# Mutating a minibinder against a Nosematidae ribosomal protein

The starting design was an 82-residue helical minibinder that laid its second and third helices against a ribosomal protein from Nosematidae.

Target: MIPIAFPLATDEQLRMINSYIENNTNLITGIKSCLKEINRESKGVLVLMGDTSPMDLITHLPGLCEEKNIKYIFVKSRKLLLKDYTSLFIHKKSYEELYNSILLSNN

Starting design: MSDEEILRRLEEKKEEVRELARRLPDVDVDDAVSFMNIFLRRMLGKPLTEKRGGGYVRVFEKAYGPELAKVFKAYVEIVKNQ

Predicted complex (target, then binder):
Amino acid sequence: MIPIAFPLATDEQLRMINSYIENNTNLITGIKSCLKEINRESKGVLVLMGDTSPMDLITHLPGLCEEKNIKYIFVKSRKLLLKDYTSLFIHKKSYEELYNSILLSNN
Amino acid sequence: MSDEEILRRLEEKKEEVRELARRLPDVDVDDAVSFMNIFLRRMLGKPLTEKRGGGYVRVFEKAYGPELAKVFKAYVEIVKNQ
Repeated sequence: MIPIAFPLATDEQLRMINSYIENNTNLITGIKSCLKEINRESKGVLVLMGDTSPMDLITHLPGLCEEKNIKYIFVKSRKLLLKDYTSLFIHKKSYEELYNSILLSNN
Repeated sequence: MSDEEILRRLEEKKEEVRELARRLPDVDVDDAVSFMNIFLRRMLGKPLTEKRGGGYVRVFEKAYGPELAKVFKAYVEIVKNQ
């Protein structure tokens, strides 16, 4: 697991992410589309994979989320998802319960 | 300060990270230095008003610990002023 993979999704949060994948067809997936949402400062959650290789594909994303007060979370492995994605962005209004379960990673 | 001096100071901070990491158990120094290089690459060419690093320092500290993060914070300050 890559060293920057914090915070990790709980089993409940993973279940919610998989429920969202199963029940929605217009997913925001892939690093480019997720970066667009971050740059727009969309209210939502960035979902990343703790087994991303090489790490430099996503190294900039947690820091950027911290700068922009965007929630982000890591799934331990992409193999835990119902479909094979490298990243997801889930708008708050699309799944408020998931959004509210995740804290901003403020220090 | 000249571009050469800036680059020298940035390399010096990376060497400080490598030296400190030798004394810290379970630190992946190559990943830490790669993080520093990726931060620099992301900041190059941005206007000064867009050069921010506080969030990257928080991520770095969680991943690599407070001792290395102190050095990275100094690195970030050099980059922000360019």

From helix 2, the binder's Phe35 and Ile38 met target Thr59, while its Arg42 hydrogen-bonded to target His60. Helix 3 ran from the target's acidic Glu66 and Glu67 to a nonpolar patch around its Pro3, Ile4 and Pro62. Nothing was measured at the bench; all structures and effects on binding were computed.

## Ala63Val

Our calculations indicated that Ala63Val strongly disfavored complex formation. The alanine, in helix 3, had rested against target Pro3 and Ile4, and with valine the binder could not be placed reliably. A branched side chain may have been too bulky there.

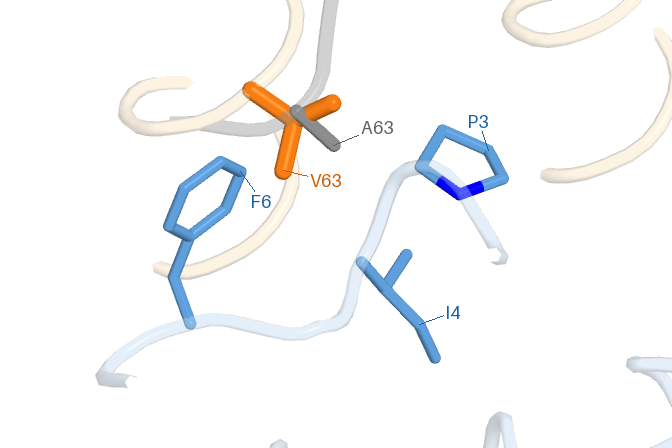
Ala63Val beside target Pro3, Ile4 and Phe6, with the old side chain gray, the new one orange and target residues blue. Dashes in these pictures mark polar contacts in a single prediction; the description keeps to bonds found in a majority of the models.

## Val59Asp

The Val59Asp variant's predicted affinity sank far below the running best's. This helix 3 valine had touched target Ile4 and Pro62. No dependable pose remained, plausibly because burying a carboxylate against hydrocarbon strips away its water without compensation.

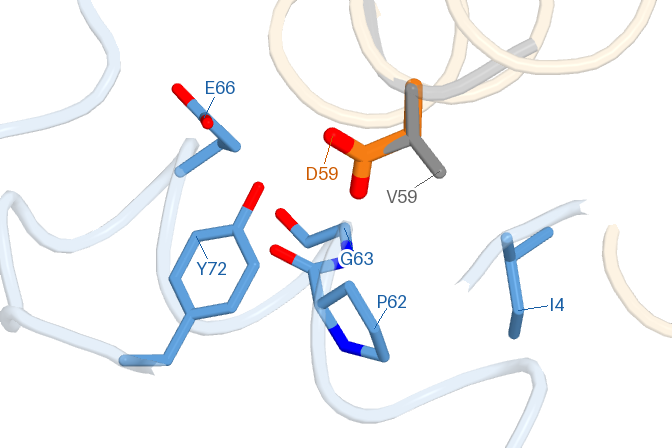
Val59Asp laid onto the earlier pose, near target Ile4, Pro62 and Glu66.

## Arg58Glu

For Arg58Glu, we'd expect much weaker binding than the running best's. The helix 3 arginine had held target Glu66 through a salt bridge and a hydrogen bond to its backbone. Reversing the charge presumably turned attraction into repulsion, and the docking became uncertain.

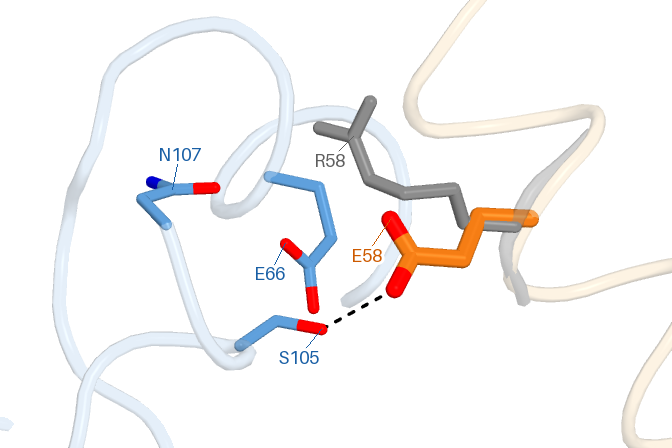
Arg58Glu with target Glu66, Ser105 and Asn107.

## Gly54Ser+Ala63Ile

Adding Gly54Ser+Ala63Ile was predicted to weaken binding sharply. The glycine's backbone had hydrogen-bonded to target Glu67, and the alanine had met target Pro3 and Ile4. The lack of a credible complex echoed Ala63Val, although the serine may have contributed.

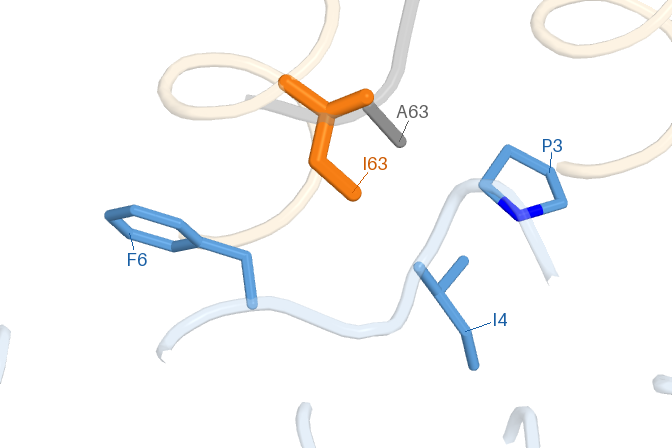
Ala63Ile with target Pro3, Ile4 and Phe6.

## Asp31Leu+Val59Phe

By our calculations, Asp31Leu+Val59Phe made complex formation much less favorable. The helix 2 aspartate had leaned on target Pro3 and Met55, the valine on target Ile4 and Pro62. Extra hydrophobic bulk left no clear binding mode, perhaps through crowding at either site.

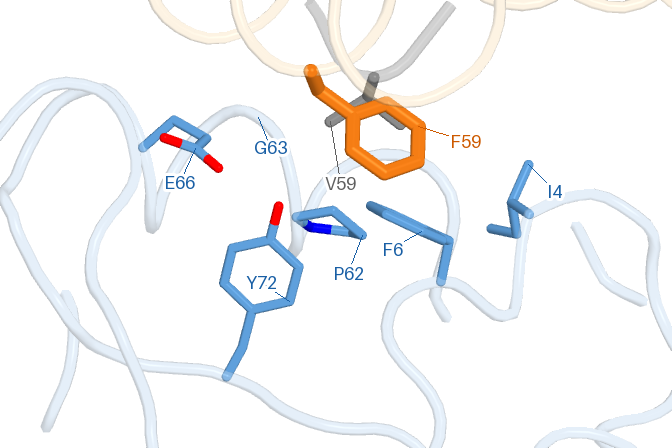
Val59Phe among target Ile4, Phe6, Pro62 and Tyr72.

## Gly55Thr+Val59Ala

With Gly55Thr+Val59Ala, modelled affinity fell far beneath the running best's. Threonine added a branch where the binder's backbone had bonded to target Glu67, while alanine removed carbon that had reached target Ile4 and Pro62. Either could explain why no convincing pose emerged.

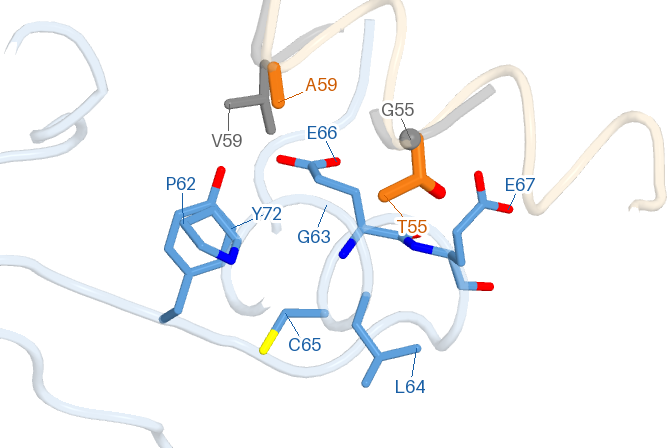
Gly55Thr+Val59Ala overlaid on the earlier pose, with target Pro62, Gly63, Glu66 and Glu67.

## Gly53Arg+Val59Glu

Expected binding for Gly53Arg+Val59Glu was far weaker than the running best's. The glycine had made another backbone hydrogen bond to target Glu67. Arginine might suit that acidic neighbor, but glutamate again brought charge into the valine's nonpolar seat, and the binder's placement was unresolved.

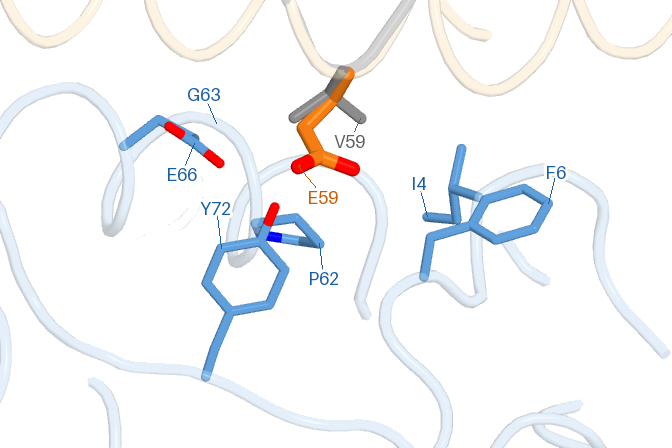
Val59Glu superposed on the earlier pose, with target Ile4, Pro62 and Glu66.

## Gly55Ala+Lys70Glu

Introducing Gly55Ala+Lys70Glu was predicted to loosen binding greatly. The glycine had bonded to target Glu67, whereas the lysine, in helix 4, had no persistent target contact. Without a trustworthy pose, the added methyl and the charge reversal could not be disentangled.

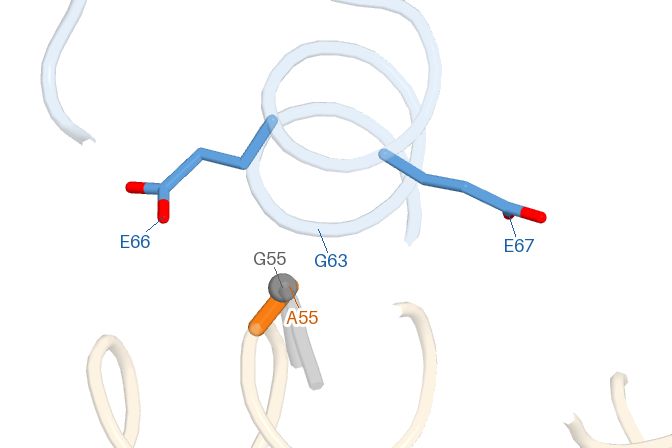
Gly55Ala with target Gly63, Glu66 and Glu67.

## Tyr56Phe

The calculations indicated that Tyr56Phe favored complex formation, and it became the running best. The helix 3 ring still lay against target His60, Gly63, Leu64 and Glu67, and its backbone gained a hydrogen bond to that glutamate, although binder Arg42 lost its bond to target His60. Shedding the hydroxyl may have made the ring easier to bury.

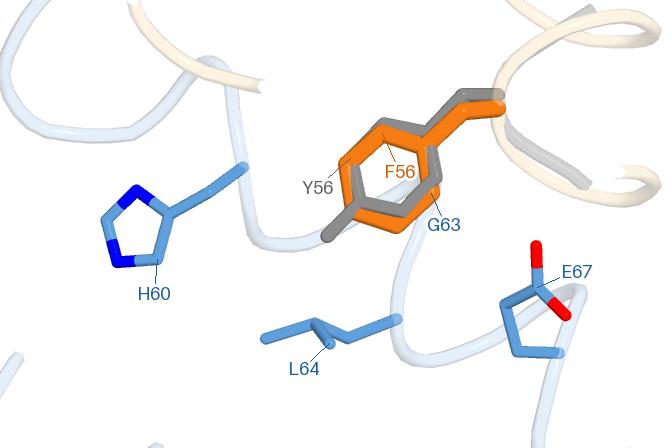
Tyr56Phe against target His60, Gly63, Leu64 and Glu67.

## Ala63Leu+Tyr64Ile

The computed affinity of Ala63Leu+Tyr64Ile dropped far below the new running best's. The alanine had nestled among target Pro3, Ile4 and Phe6, with the tyrosine also on that proline. Enlarging the alanine again coincided with an unreliable pose, though losing the aromatic ring may also have mattered.

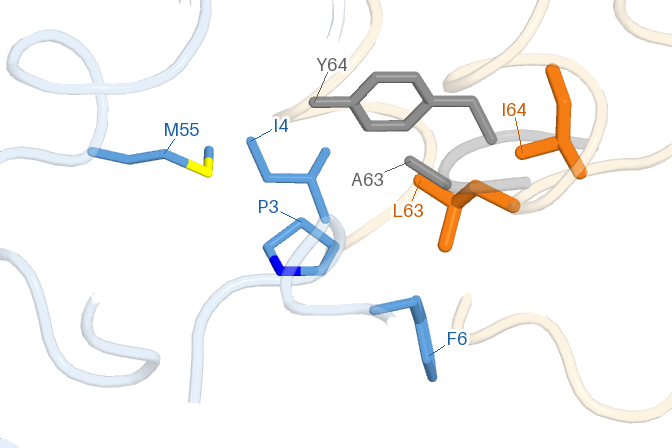
Ala63Leu+Tyr64Ile with target Pro3, Ile4, Phe6 and Met55.

## Asp31Asn+Lys62Gly

For Asp31Asn+Lys62Gly, we'd expect weaker binding than the running best's. Asparagine kept the contact with target Met55 and added target Pro3, but glycine gave up the lysine's packing against target Phe6. Binder Phe56 also lost its backbone bond to target Glu67, so the flexible glycine possibly loosened helix 3.

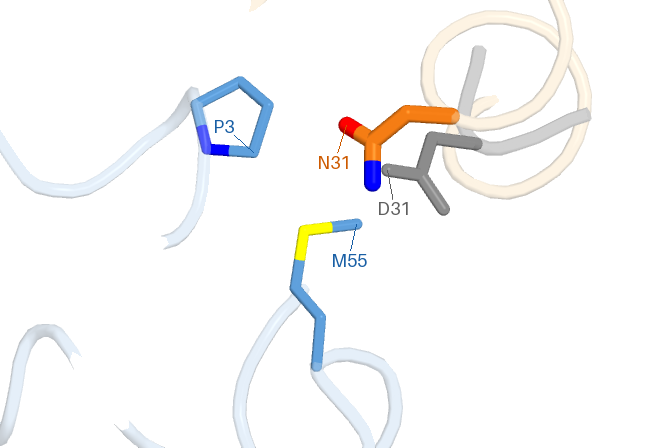
Asp31Asn with target Pro3 and Met55.

## Asp31His+Phe35Trp

Adding Asp31His+Phe35Trp made predicted binding much weaker. Histidine only grazed target Met55, where aspartate had packed, and tryptophan kept target Thr59 but lost the phenylalanine's contact with target Ile4. Together, the larger side chains seemed to seat helix 2 less well.

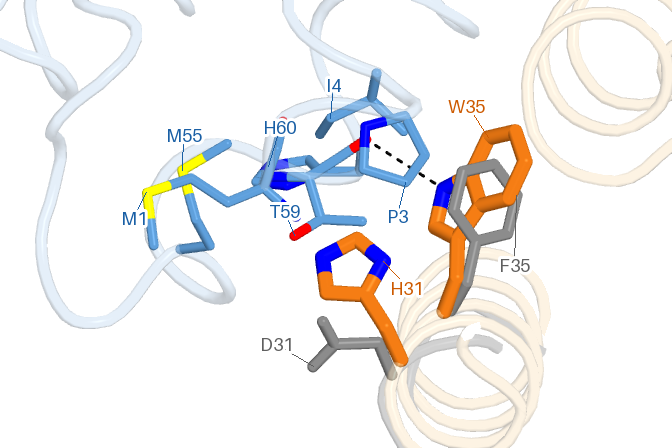
Asp31His+Phe35Trp with target Pro3, Ile4, Met55 and Thr59.

## Arg22Lys+Asp31Ser

In our calculations, Arg22Lys+Asp31Ser promoted complex formation, and both mutations were carried forward. Neither arginine nor lysine, in helix 1, steadily touched the target. Serine merely brushed target Pro3 and Met55, whereas aspartate had packed against the latter, but the binder's loop residue Asp28 now reached target Pro3. The smaller serine may have let that loop approach, though neither mutation was tested alone.

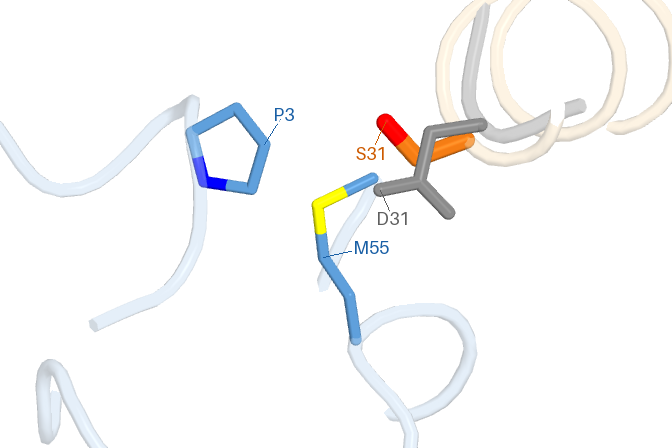
Asp31Ser with target Pro3 and Met55.

## Gly55Asp+Phe56Tyr

Predicted affinity for Gly55Asp+Phe56Tyr ended far below the running best's. Both original residues had backbone bonds to target Glu67, with the ring also covering target His60, Gly63 and Leu64; the variant had no well-defined pose. Tyrosine had been tolerated in the starting design, so suspicion fell more on placing aspartate beside the target's glutamates.

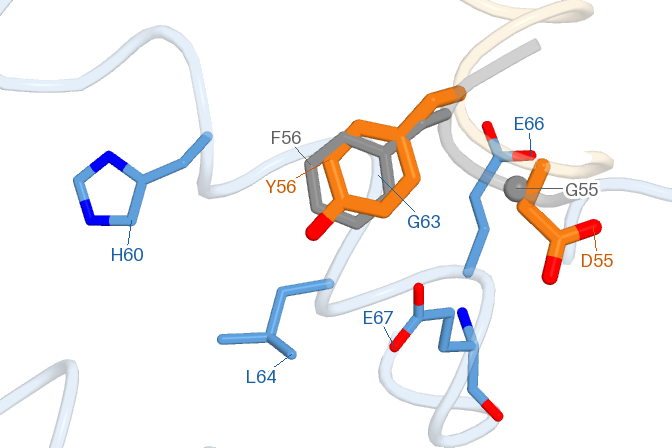
Gly55Asp+Phe56Tyr with target His60, Leu64, Glu66 and Glu67.

## Val59Leu+Lys62Met

Val59Leu+Lys62Met was expected to bind less tightly than the running best. Leucine kept target Pro62 but traded target Ile4 for Phe6, which methionine touched as lysine had. Binder Ala63 also lost target Pro3, suggesting that the pair had nudged helix 3 out of position.

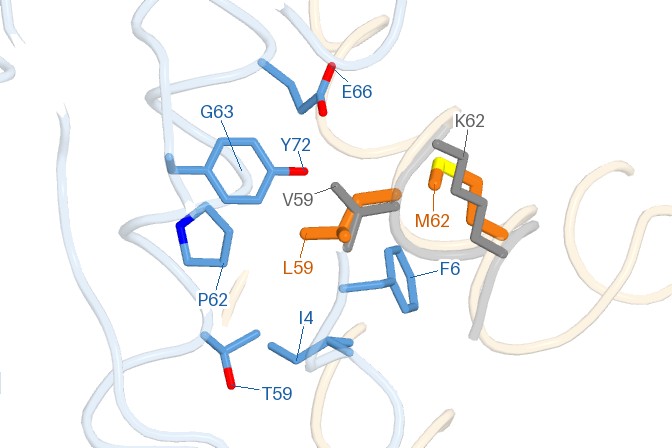
Val59Leu+Lys62Met with target Ile4, Phe6, Pro62 and Glu66.

## Met43Glu+Gly55Ala

Adding Met43Glu+Gly55Ala was predicted to tighten binding, and this became the running best. Binder position 43, in helix 2, made no lasting target contact before or after. Alanine packed against target Glu66 and Glu67, replacing glycine's backbone bond. Target Glu67 also lost its bonds to binder Gly53 and Gly54 and its contact with binder Phe56, but binder Lys51 now lay against it and hydrogen-bonded to its backbone.

Gly55Ala had fared badly alongside Lys70Glu, so its effect apparently depended on the accompanying mutations, in a way the contacts did not explain.

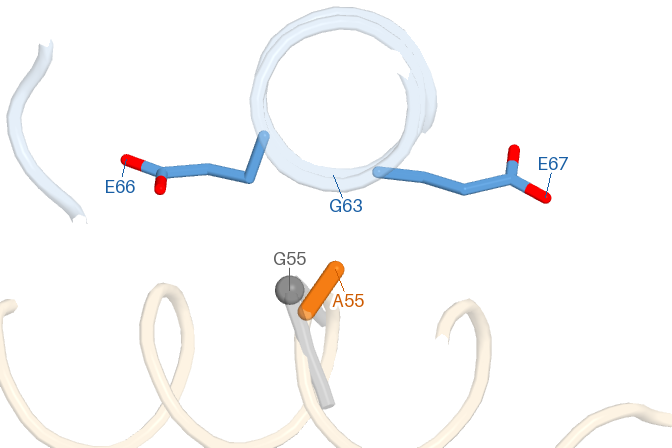
Gly55Ala beside target Gly63, Glu66 and Glu67.

## The final design and what the target wants

The best design overall carried Arg22Lys+Asp31Ser+Met43Glu+Gly55Ala+Tyr56Phe. It was predicted to bind far better than the start, through a confidently modelled interface.

Final design: MSDEEILRRLEEKKEEVRELAKRLPDVDVDSAVSFMNIFLRRELGKPLTEKRGGAFVRVFEKAYGPELAKVFKAYVEIVKNQ

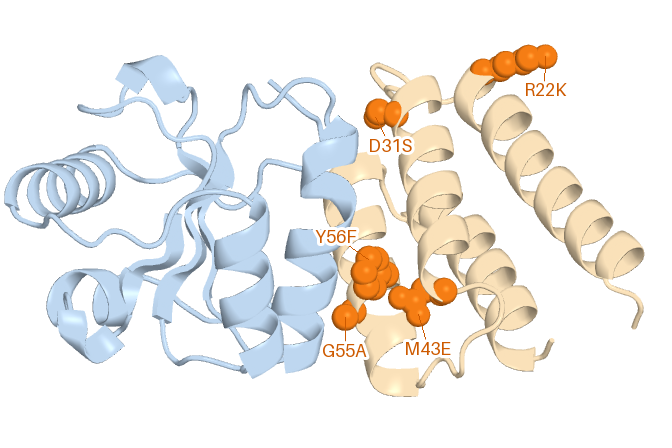
The final complex, with the target pale blue, the binder pale orange and side chains differing from the start as orange spheres.

The predictions favored compact nonpolar side chains on helix 3: binder Val59 on target Pro62, and binder Ala63 on target Pro3 and Ile4. At binder position 56, phenylalanine was preferred to tyrosine against target His60, Gly63 and Leu64. Basic residues suited the acidic patch, where binder Arg58 and Lys62 formed salt bridges with target Glu66, and binder Lys51 and Arg52 engaged target Glu67, although Arg52 also sat near the like charge of target Lys68.

On helix 2, binder Phe35 and Ile38 covered target Thr59, binder Ser34 hydrogen-bonded to target Asp56, and binder Arg42 rested on target His60. The binder's Asp28 and Tyr64 both met target Pro3.

The predictions argued against enlarging binder Ala63, replacing its Val59 or reversing the charge of its Arg58. More tentatively, since the evidence came from paired mutations, they favored keeping binder positions 31 and 55 small and uncharged.